# Side-chain preferences of a minibinder against flavodoxin

A surface that mixes exposed nonpolar side chains with arginines and lysines poses a double problem: a binder must cover the greasy groups without stripping water from charges it cannot pair. The site considered here is such a surface on an actinomycete flavodoxin, and the binder is a 65-residue miniprotein. All structures and binding outcomes below are computed predictions, and none comes from an assay.

Target sequence: MNTLVIYESMYGNTRLIAEAIARGLQHSGTVDVVPASHARECDIATYALLVVGGPTHVHGMSRLRTRDAAIVAASRPDSTVHLEAGASSAGLREWLSTLAPSPNGLAAAFDTRIDKSPFLTGRASKVIARKLRRVHLDIVAPPESFLVDAESNLKAHEVERAEQWGQSLAAKAAQLSTN

Starting binder: MVKQIGPNKYRIEYKGQSFLFTYDPEKKTAYVSNADEPDYASAANATPEEVEKLLKEKVDFLKSI

Computed backbone of the complex, before any changes:
Amino acid sequence: MNTLVIYESMYGNTRLIAEAIARGLQHSGTVDVVPASHARECDIATYALLVVGGPTHVHGMSRLRTRDAAIVAASRPDSTVHLEAGASSAGLREWLSTLAPSPNGLAAAFDTRIDKSPFLTGRASKVIARKLRRVHLDIVAPPESFLVDAESNLKAHEVERAEQWGQSLAAKAAQLSTN
Amino acid sequence: MVKQIGPNKYRIEYKGQSFLFTYDPEKKTAYVSNADEPDYASAANATPEEVEKLLKEKVDFLKSI
């Protein structure tokens, strides 16, 4: 099974989760992991499963203005955060808006968010899943969150849990694709 | 800043961002939304008595980030 994992990451956590999900998926086929800034180079129609994830921001997925604020924060001399390569480029929201309808395609959505109630943080994966459904992709699993602490570190076992989630996605997608 | 703008509706403004807090008593669910994400965040199984607590928790979270 051929899978594409597209992610947006500002500080590295979402990339680590995307890579862990890909390790779980790789047991069942080839997996391409691509940042949102390069996602337009991919033809999603050539993949059996599309997995999309991004960090949760106060108002959902990041925007160009929100990315600019993160760049400024990371540039301060006293900053404890480090910007991912490509963070100033086109993001996940922009890429999702370019997708053509893809009936019969399979997809899944994930996010990273602070370990607080989803009422407080929101869930970017829920927004991502809605946008994927609008282009007629079938969501194979409930949108999933992976948790970070207040210091922007992934919580214990989240990388392992992401790998296990990737394995479960492969199983669900293979069952739906056994035609 | 928090301002009640109707029954079970509050506007939250913080650092130039505006959010709408809505409580639906039939679904027992509180929602926080903005123009682009109408169901971005929600709390299920919320009683009418918890509305003020949830509103304060959201405001305090926004101040912490």

Each trial modifies the working design, the best binder so far, and is compared with it. Flavodoxin residues are marked as the target's; all others belong to the binder.

## The binder's strands, loop and helix

Trial 1 puts serine in place of Phe21, which rests on target Phe119, and glutamine in place of Asp39, which pairs with target Arg130. There is reason to expect that this makes binding much weaker. No reliable bound structure emerges, and the lost ring, the lost charge or both could be responsible.

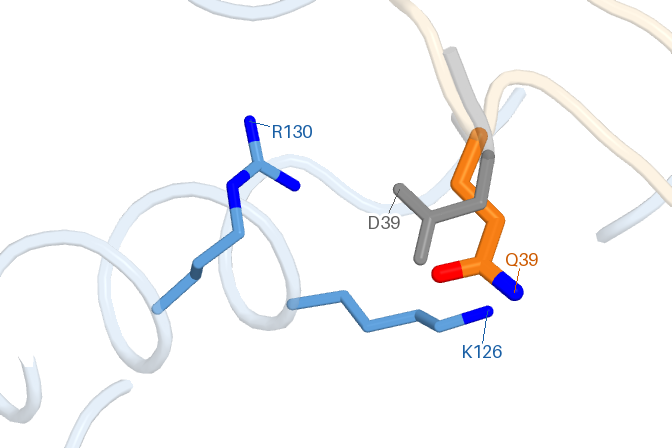
Glutamine (orange) in place of Asp39 (gray), overlaid on the earlier pose beside target Lys126 and Arg130 (blue). Each close-up shows one of several predicted models, with close polar atoms joined by dashes; the discussion ignores those that don't recur across predictions.

Trial 2 has methionine in place of Phe19, a strand residue against target Val58, and serine in place of Glu57, a helix residue grazing target Leu120. The pair presumably makes the binder far inferior to the working design. Its placement becomes uncertain; flexible methionine may cover the valine poorly, but its effect is not isolated.

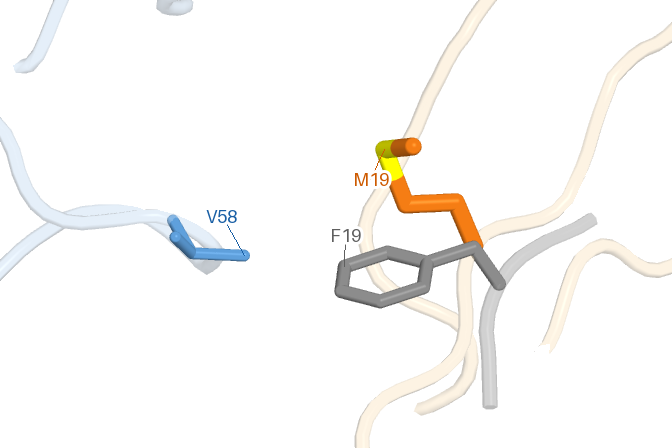
Methionine in place of Phe19, overlaid near target Val58.

Trial 3 combines tyrosine in place of Asp39, the loop partner of target Arg130, with isoleucine in place of Lys58, which reaches from the helix to target Phe119 and hydrogen-bonds to the backbone of target Leu120. Incorporating both is predicted to reduce affinity sharply. The complex is poorly defined, perhaps because neither new side chain can reproduce its predecessor's polar interaction.

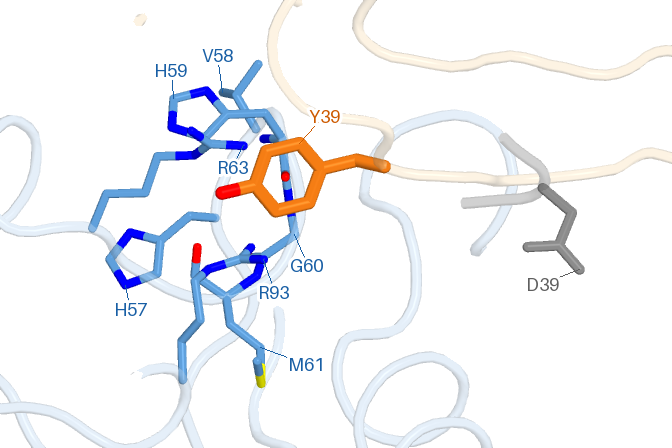
Tyrosine in place of Asp39, overlaid near target His59, Arg63 and Arg93.

Trial 4 sets valine in place of Ala43, a strand residue touching target Phe119. The modelled binder grips the target about as firmly as the working design, which is retained. Valine meets the same ring, and its added bulk apparently offers no net benefit.

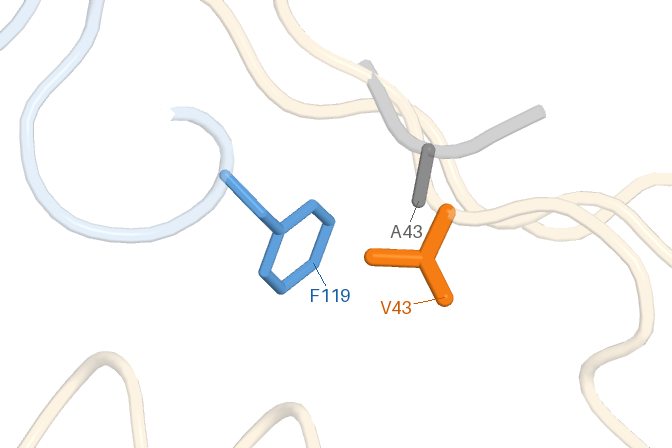
Valine in place of Ala43, with target Phe119.

Trial 5 uses only asparagine in place of Glu57, at the fringe of target Leu120. Much weaker binding is to be expected. No dependable docking results, which so marginal a contact does not explain. Asparagine's low helix propensity and the loss of negative charge are possible causes.

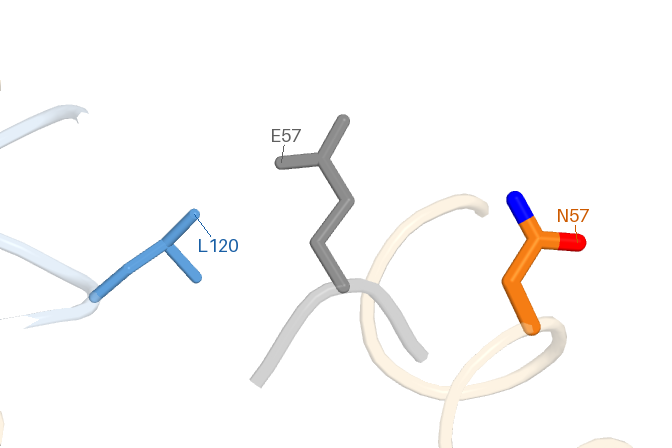
Asparagine in place of Glu57, overlaid near target Leu120.

Trial 6 puts phenylalanine in place of Val32, on a strand facing target Phe119, and glutamine in place of Glu37, a loop residue salt-bridged to target Arg93 and Arg130. The result is presumably a far inferior binder. It finds no clear orientation, which could reflect crowding by the ring, neutralization of the loop acid, or both.

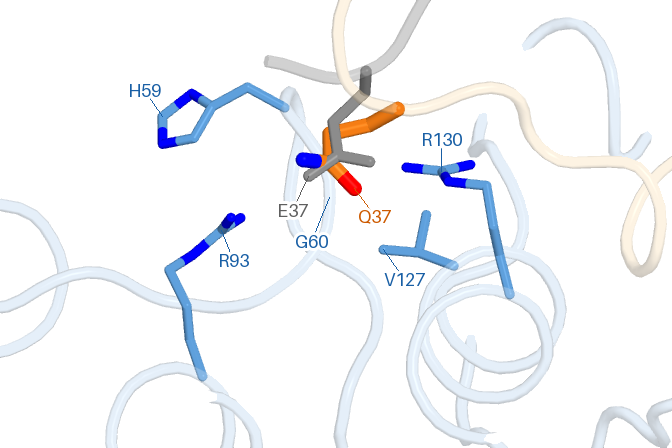
Glutamine in place of Glu37, overlaid near target Arg93, Val127 and Arg130.

Trial 7 introduces arginine in place of Phe61, the helix residue covering target Leu120 and Thr121. This substitution is computed to reduce affinity greatly. The bound arrangement becomes uncertain, probably because a charged, strongly hydrated group replaces a ring suited to nonpolar packing.

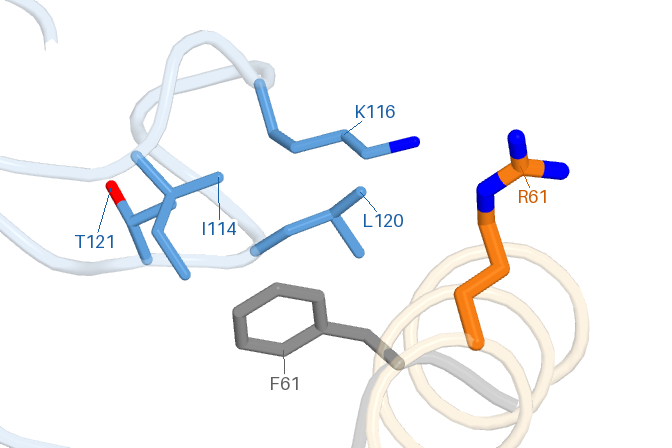
Arginine in place of Phe61, overlaid near target Ile114, Lys116, Leu120 and Thr121.

Trial 8 pairs valine in place of Ala30, a strand residue just reaching target Phe119, with aspartate in place of Glu37, the partner of target Arg93 and Arg130. The predicted grip is about as firm as before, and neither substitution is kept. In a shifted pose, Val30 lies against target Phe119 and Asp37 retains the bridge to target Arg93. A shorter acid seems tolerable, at least alongside the valine.

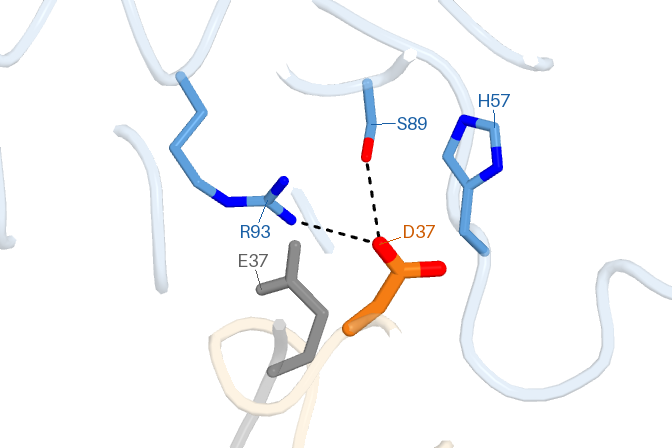
Aspartate in place of Glu37 near target His57, Ser89 and Arg93, with the old binder superposed on the new pose.

Trial 9 again has glutamine in place of the arginine-paired Glu37, now with histidine in place of Glu57, beside target Leu120. There is reason to expect far weaker binding. No convincing complex forms, plausibly because two acids are withdrawn opposite a basic surface.

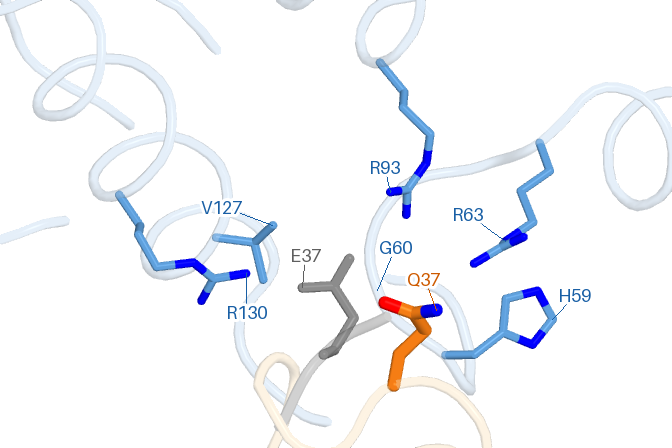
Glutamine in place of Glu37, overlaid near target Arg63, Arg93 and Arg130.

Trial 10 puts tryptophan in place of Asp36, the loop partner of target Arg63, and serine in place of Phe61, which covers target Leu120 and Thr121. Together they presumably leave the binder far below the working design. Its position is unresolved, and the lost salt bridge and lost aromatic cover may each contribute.

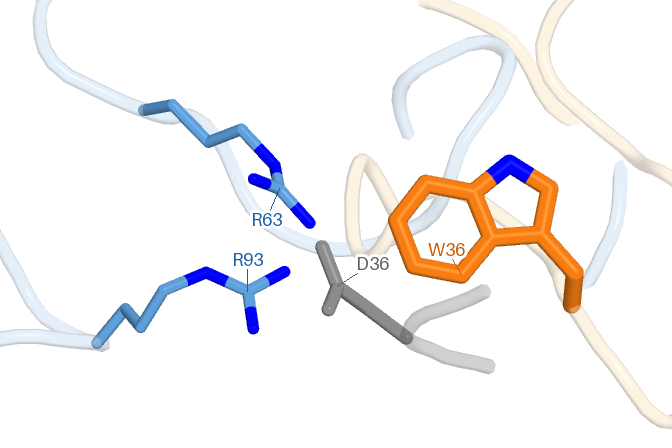
Tryptophan in place of Asp36, overlaid near target Arg63 and Arg93.

## Around target Phe119 and His59

Trial 11 sets glutamate in place of Ser42, a strand residue that only brushes target Phe119 and Lys126. Incorporating it is predicted to boost affinity greatly, and the variant becomes the working design. Glu42 lies along target His59, Pro118, Phe119 and Gly122, and engages target Arg123 through both a salt bridge and a hydrogen bond to its backbone. The longer side chain probably fills space that serine leaves empty while delivering a complementary charge. The whole binder also shifts, bringing Phe19 onto target His59, Ala30 onto target Phe119 and Tyr40 onto target Val127.

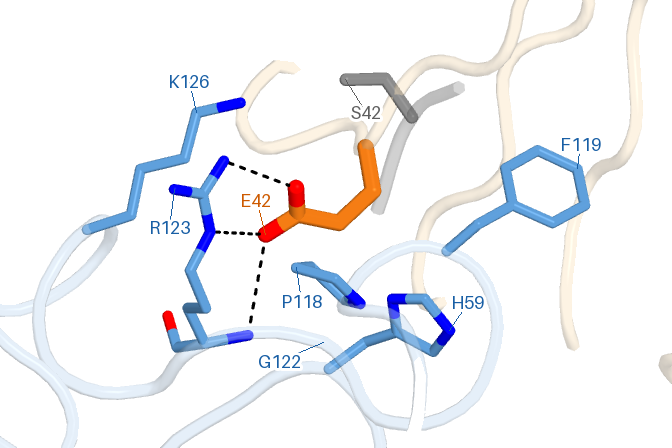
Glutamate in place of Ser42, with target His59, Pro118, Phe119 and Arg123.

Trial 12 adds tryptophan in place of Phe21, against target Phe119, and aspartate in place of Glu57, at the edge of target Leu120. The modelled binder grips much less firmly than the new working design. Neither new residue holds a consistent contact, and the binder moves so that Glu42 leaves target His59 and Gly122. Both substitutions preserve chemical class, which suggests that size or backbone preference matters at one position or both.

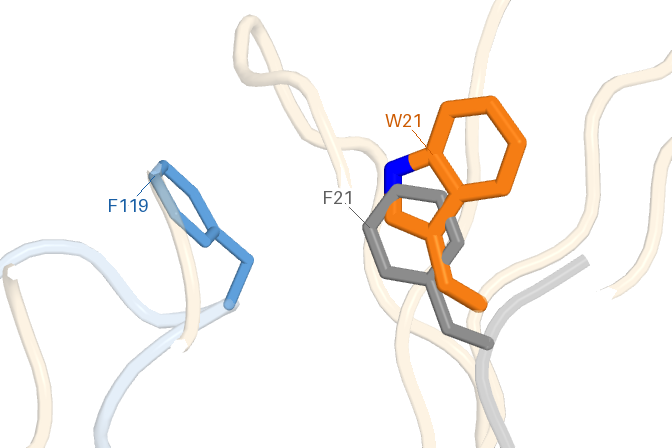
Tryptophan in place of Phe21, with target Phe119.

Trial 13 combines methionine in place of Glu37, now bridged to target Arg63 and Arg93, with aspartate in place of Glu42, the partner of target Arg123. Binding is expected to be much weaker. No trustworthy pose remains. Methionine cannot form salt bridges and aspartate may fall short of the arginine, but the two effects cannot be separated.

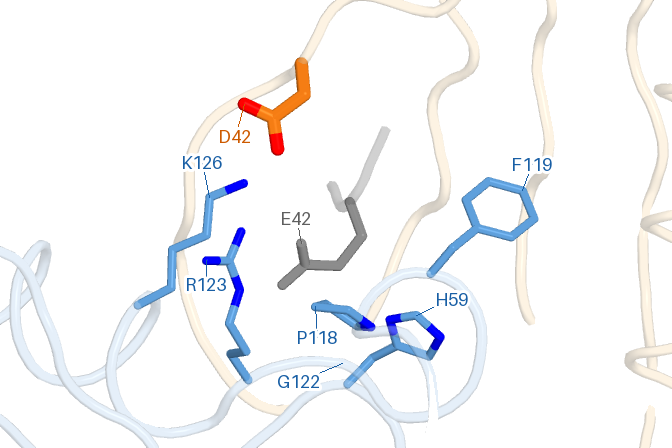
Aspartate in place of Glu42, overlaid near target His59, Pro118 and Arg123.

## The target's basic rim and neighbouring loops

Trial 14 tests phenylalanine in place of Glu37, the partner of target Arg63 and Arg93, on its own. This presumably makes the binder far inferior to the working design. The ring only skims target His59 and Gly60, the pose shifts, and Glu42 loses its hydrogen bond to the backbone of target Arg123. Together with the tolerated aspartate, this suggests that position 37 needs a negative charge.

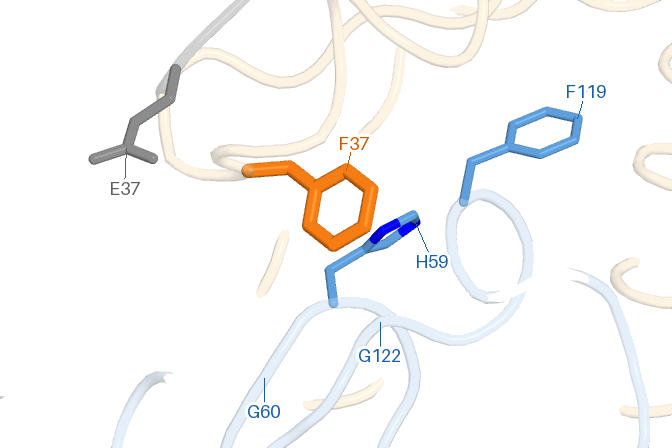
Phenylalanine in place of Glu37 near target His59 and Gly60, with the old binder superposed on the new pose.

Trial 15 has isoleucine in place of Asn34, a strand residue lightly touching target Val58 and His59, and tryptophan in place of Asp36, which pairs with target Arg63. Incorporating them is predicted to cut affinity severely. The binder has no well-defined placement. Both variants carrying Trp36 fare poorly, consistent with a useful salt bridge there, although each has a second substitution.

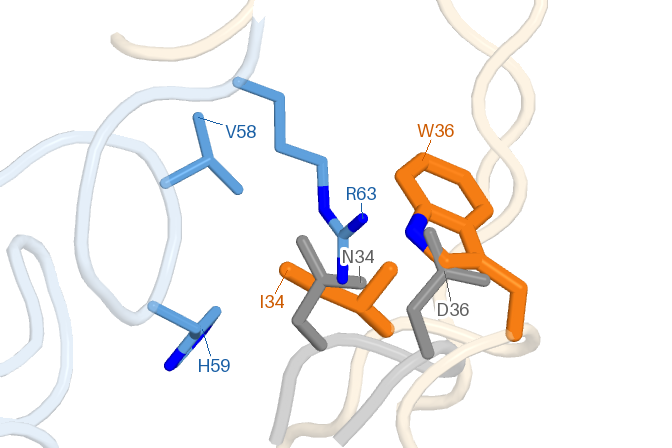
Tryptophan in place of Asp36 and isoleucine in place of Asn34, with target Val58, His59 and Arg63.

Trial 16 puts glutamate in place of Gln17, a strand residue grazing target His57 and Thr66, and aspartate in place of Tyr40, a loop residue lying on target Val127 and Arg130. The resulting binder is predicted to grip more firmly, and both substitutions enter the working design. Glu17 meets target Val58 and pairs with target Arg65, while Asp40 keeps the tyrosine's packing partners and adds a salt bridge to target Arg130. Glu37 also reaches that arginine, though Glu42 loses its hydrogen bond to the target backbone. Better charge matching is the likely cause, but neither acid can be credited alone.

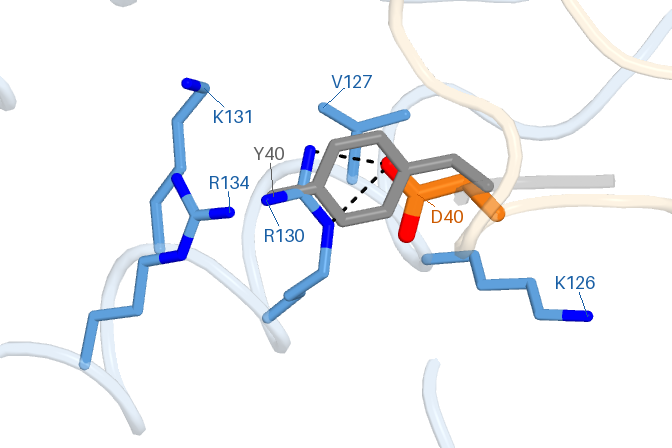
Aspartate in place of Tyr40, with target Lys126, Val127, Arg130 and Lys131.

Trial 17 introduces tryptophan in place of Asp40, which touches target Val127 and pairs with target Arg130. There is reason to expect that binding becomes much weaker. Trp40 makes only a backbone hydrogen bond to target Lys126, and Asp36 loses its bridge to target Arg63, although neighbouring loop residues gain contacts. Since tyrosine is accommodated here in earlier designs, the indole's bulk may matter as well as the missing charge.

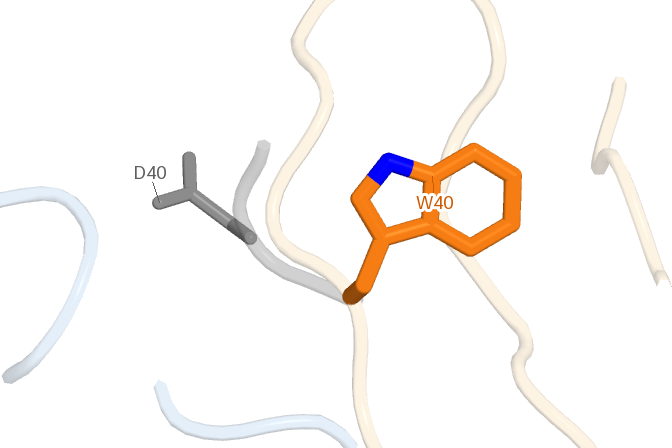
Tryptophan in place of Asp40, with the old binder superposed on the new pose.

Trial 18 uses phenylalanine in place of Lys58, which now hydrogen-bonds to target His59 and the backbone of target Leu120. The binder is presumably on par with the working design, which stays unchanged. The ring settles against target Val58, His59 and Leu120, so nonpolar packing appears to offset the lost hydrogen bonds.

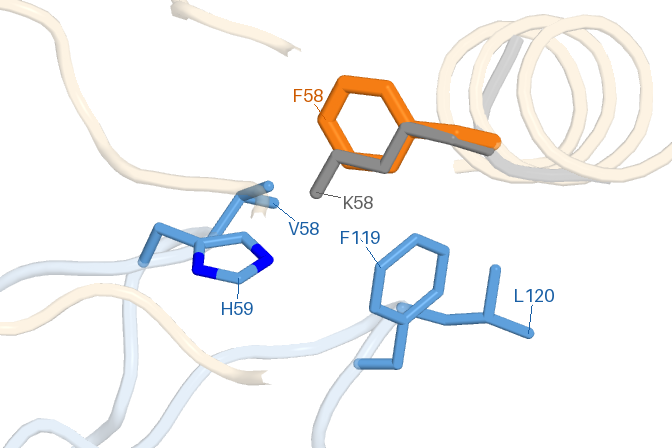
Phenylalanine in place of Lys58, with target Val58, His59, Phe119 and Leu120.

## The interface as a whole

The best design overall is that of trial 16, predicted to bind far better than the start. It carries glutamate in place of Gln17, aspartate in place of Tyr40 and glutamate in place of Ser42.

Final binder: MVKQIGPNKYRIEYKGESFLFTYDPEKKTAYVSNADEPDDAEAANATPEEVEKLLKEKVDFLKSI

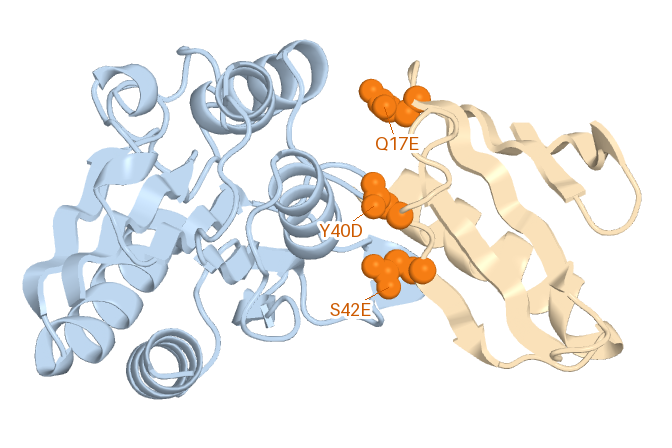
The final complex, with the target pale blue, the binder pale orange and side chains that differ from the start as orange spheres.

The predictions favor a nonpolar centre bordered by acids. In the centre, Phe19 covers target Val58 and His59; Phe21, Ala30, Val32, Ala44 and Leu54 surround target Phe119; and Phe61 covers target Ile114, Leu120 and Thr121. Position 58 accepts lysine or phenylalanine, and position 43 alanine or valine.

Among the acids, single substitutions best support Glu42 opposite target Arg123, Glu37 among target Arg63, Arg93 and Arg130, and Asp40 beside target Arg130. Glu17, facing target Arg65, and Asp36, facing target Arg63, fit the same pattern on evidence from paired substitutions only.

The predictions disfavor phenylalanine at position 37, tryptophan at 40 and arginine at 61, and, less conclusively, replacing Phe19, Phe21, Val32 or Asp39. They also favor keeping Glu57, even though it makes little direct contact with the target.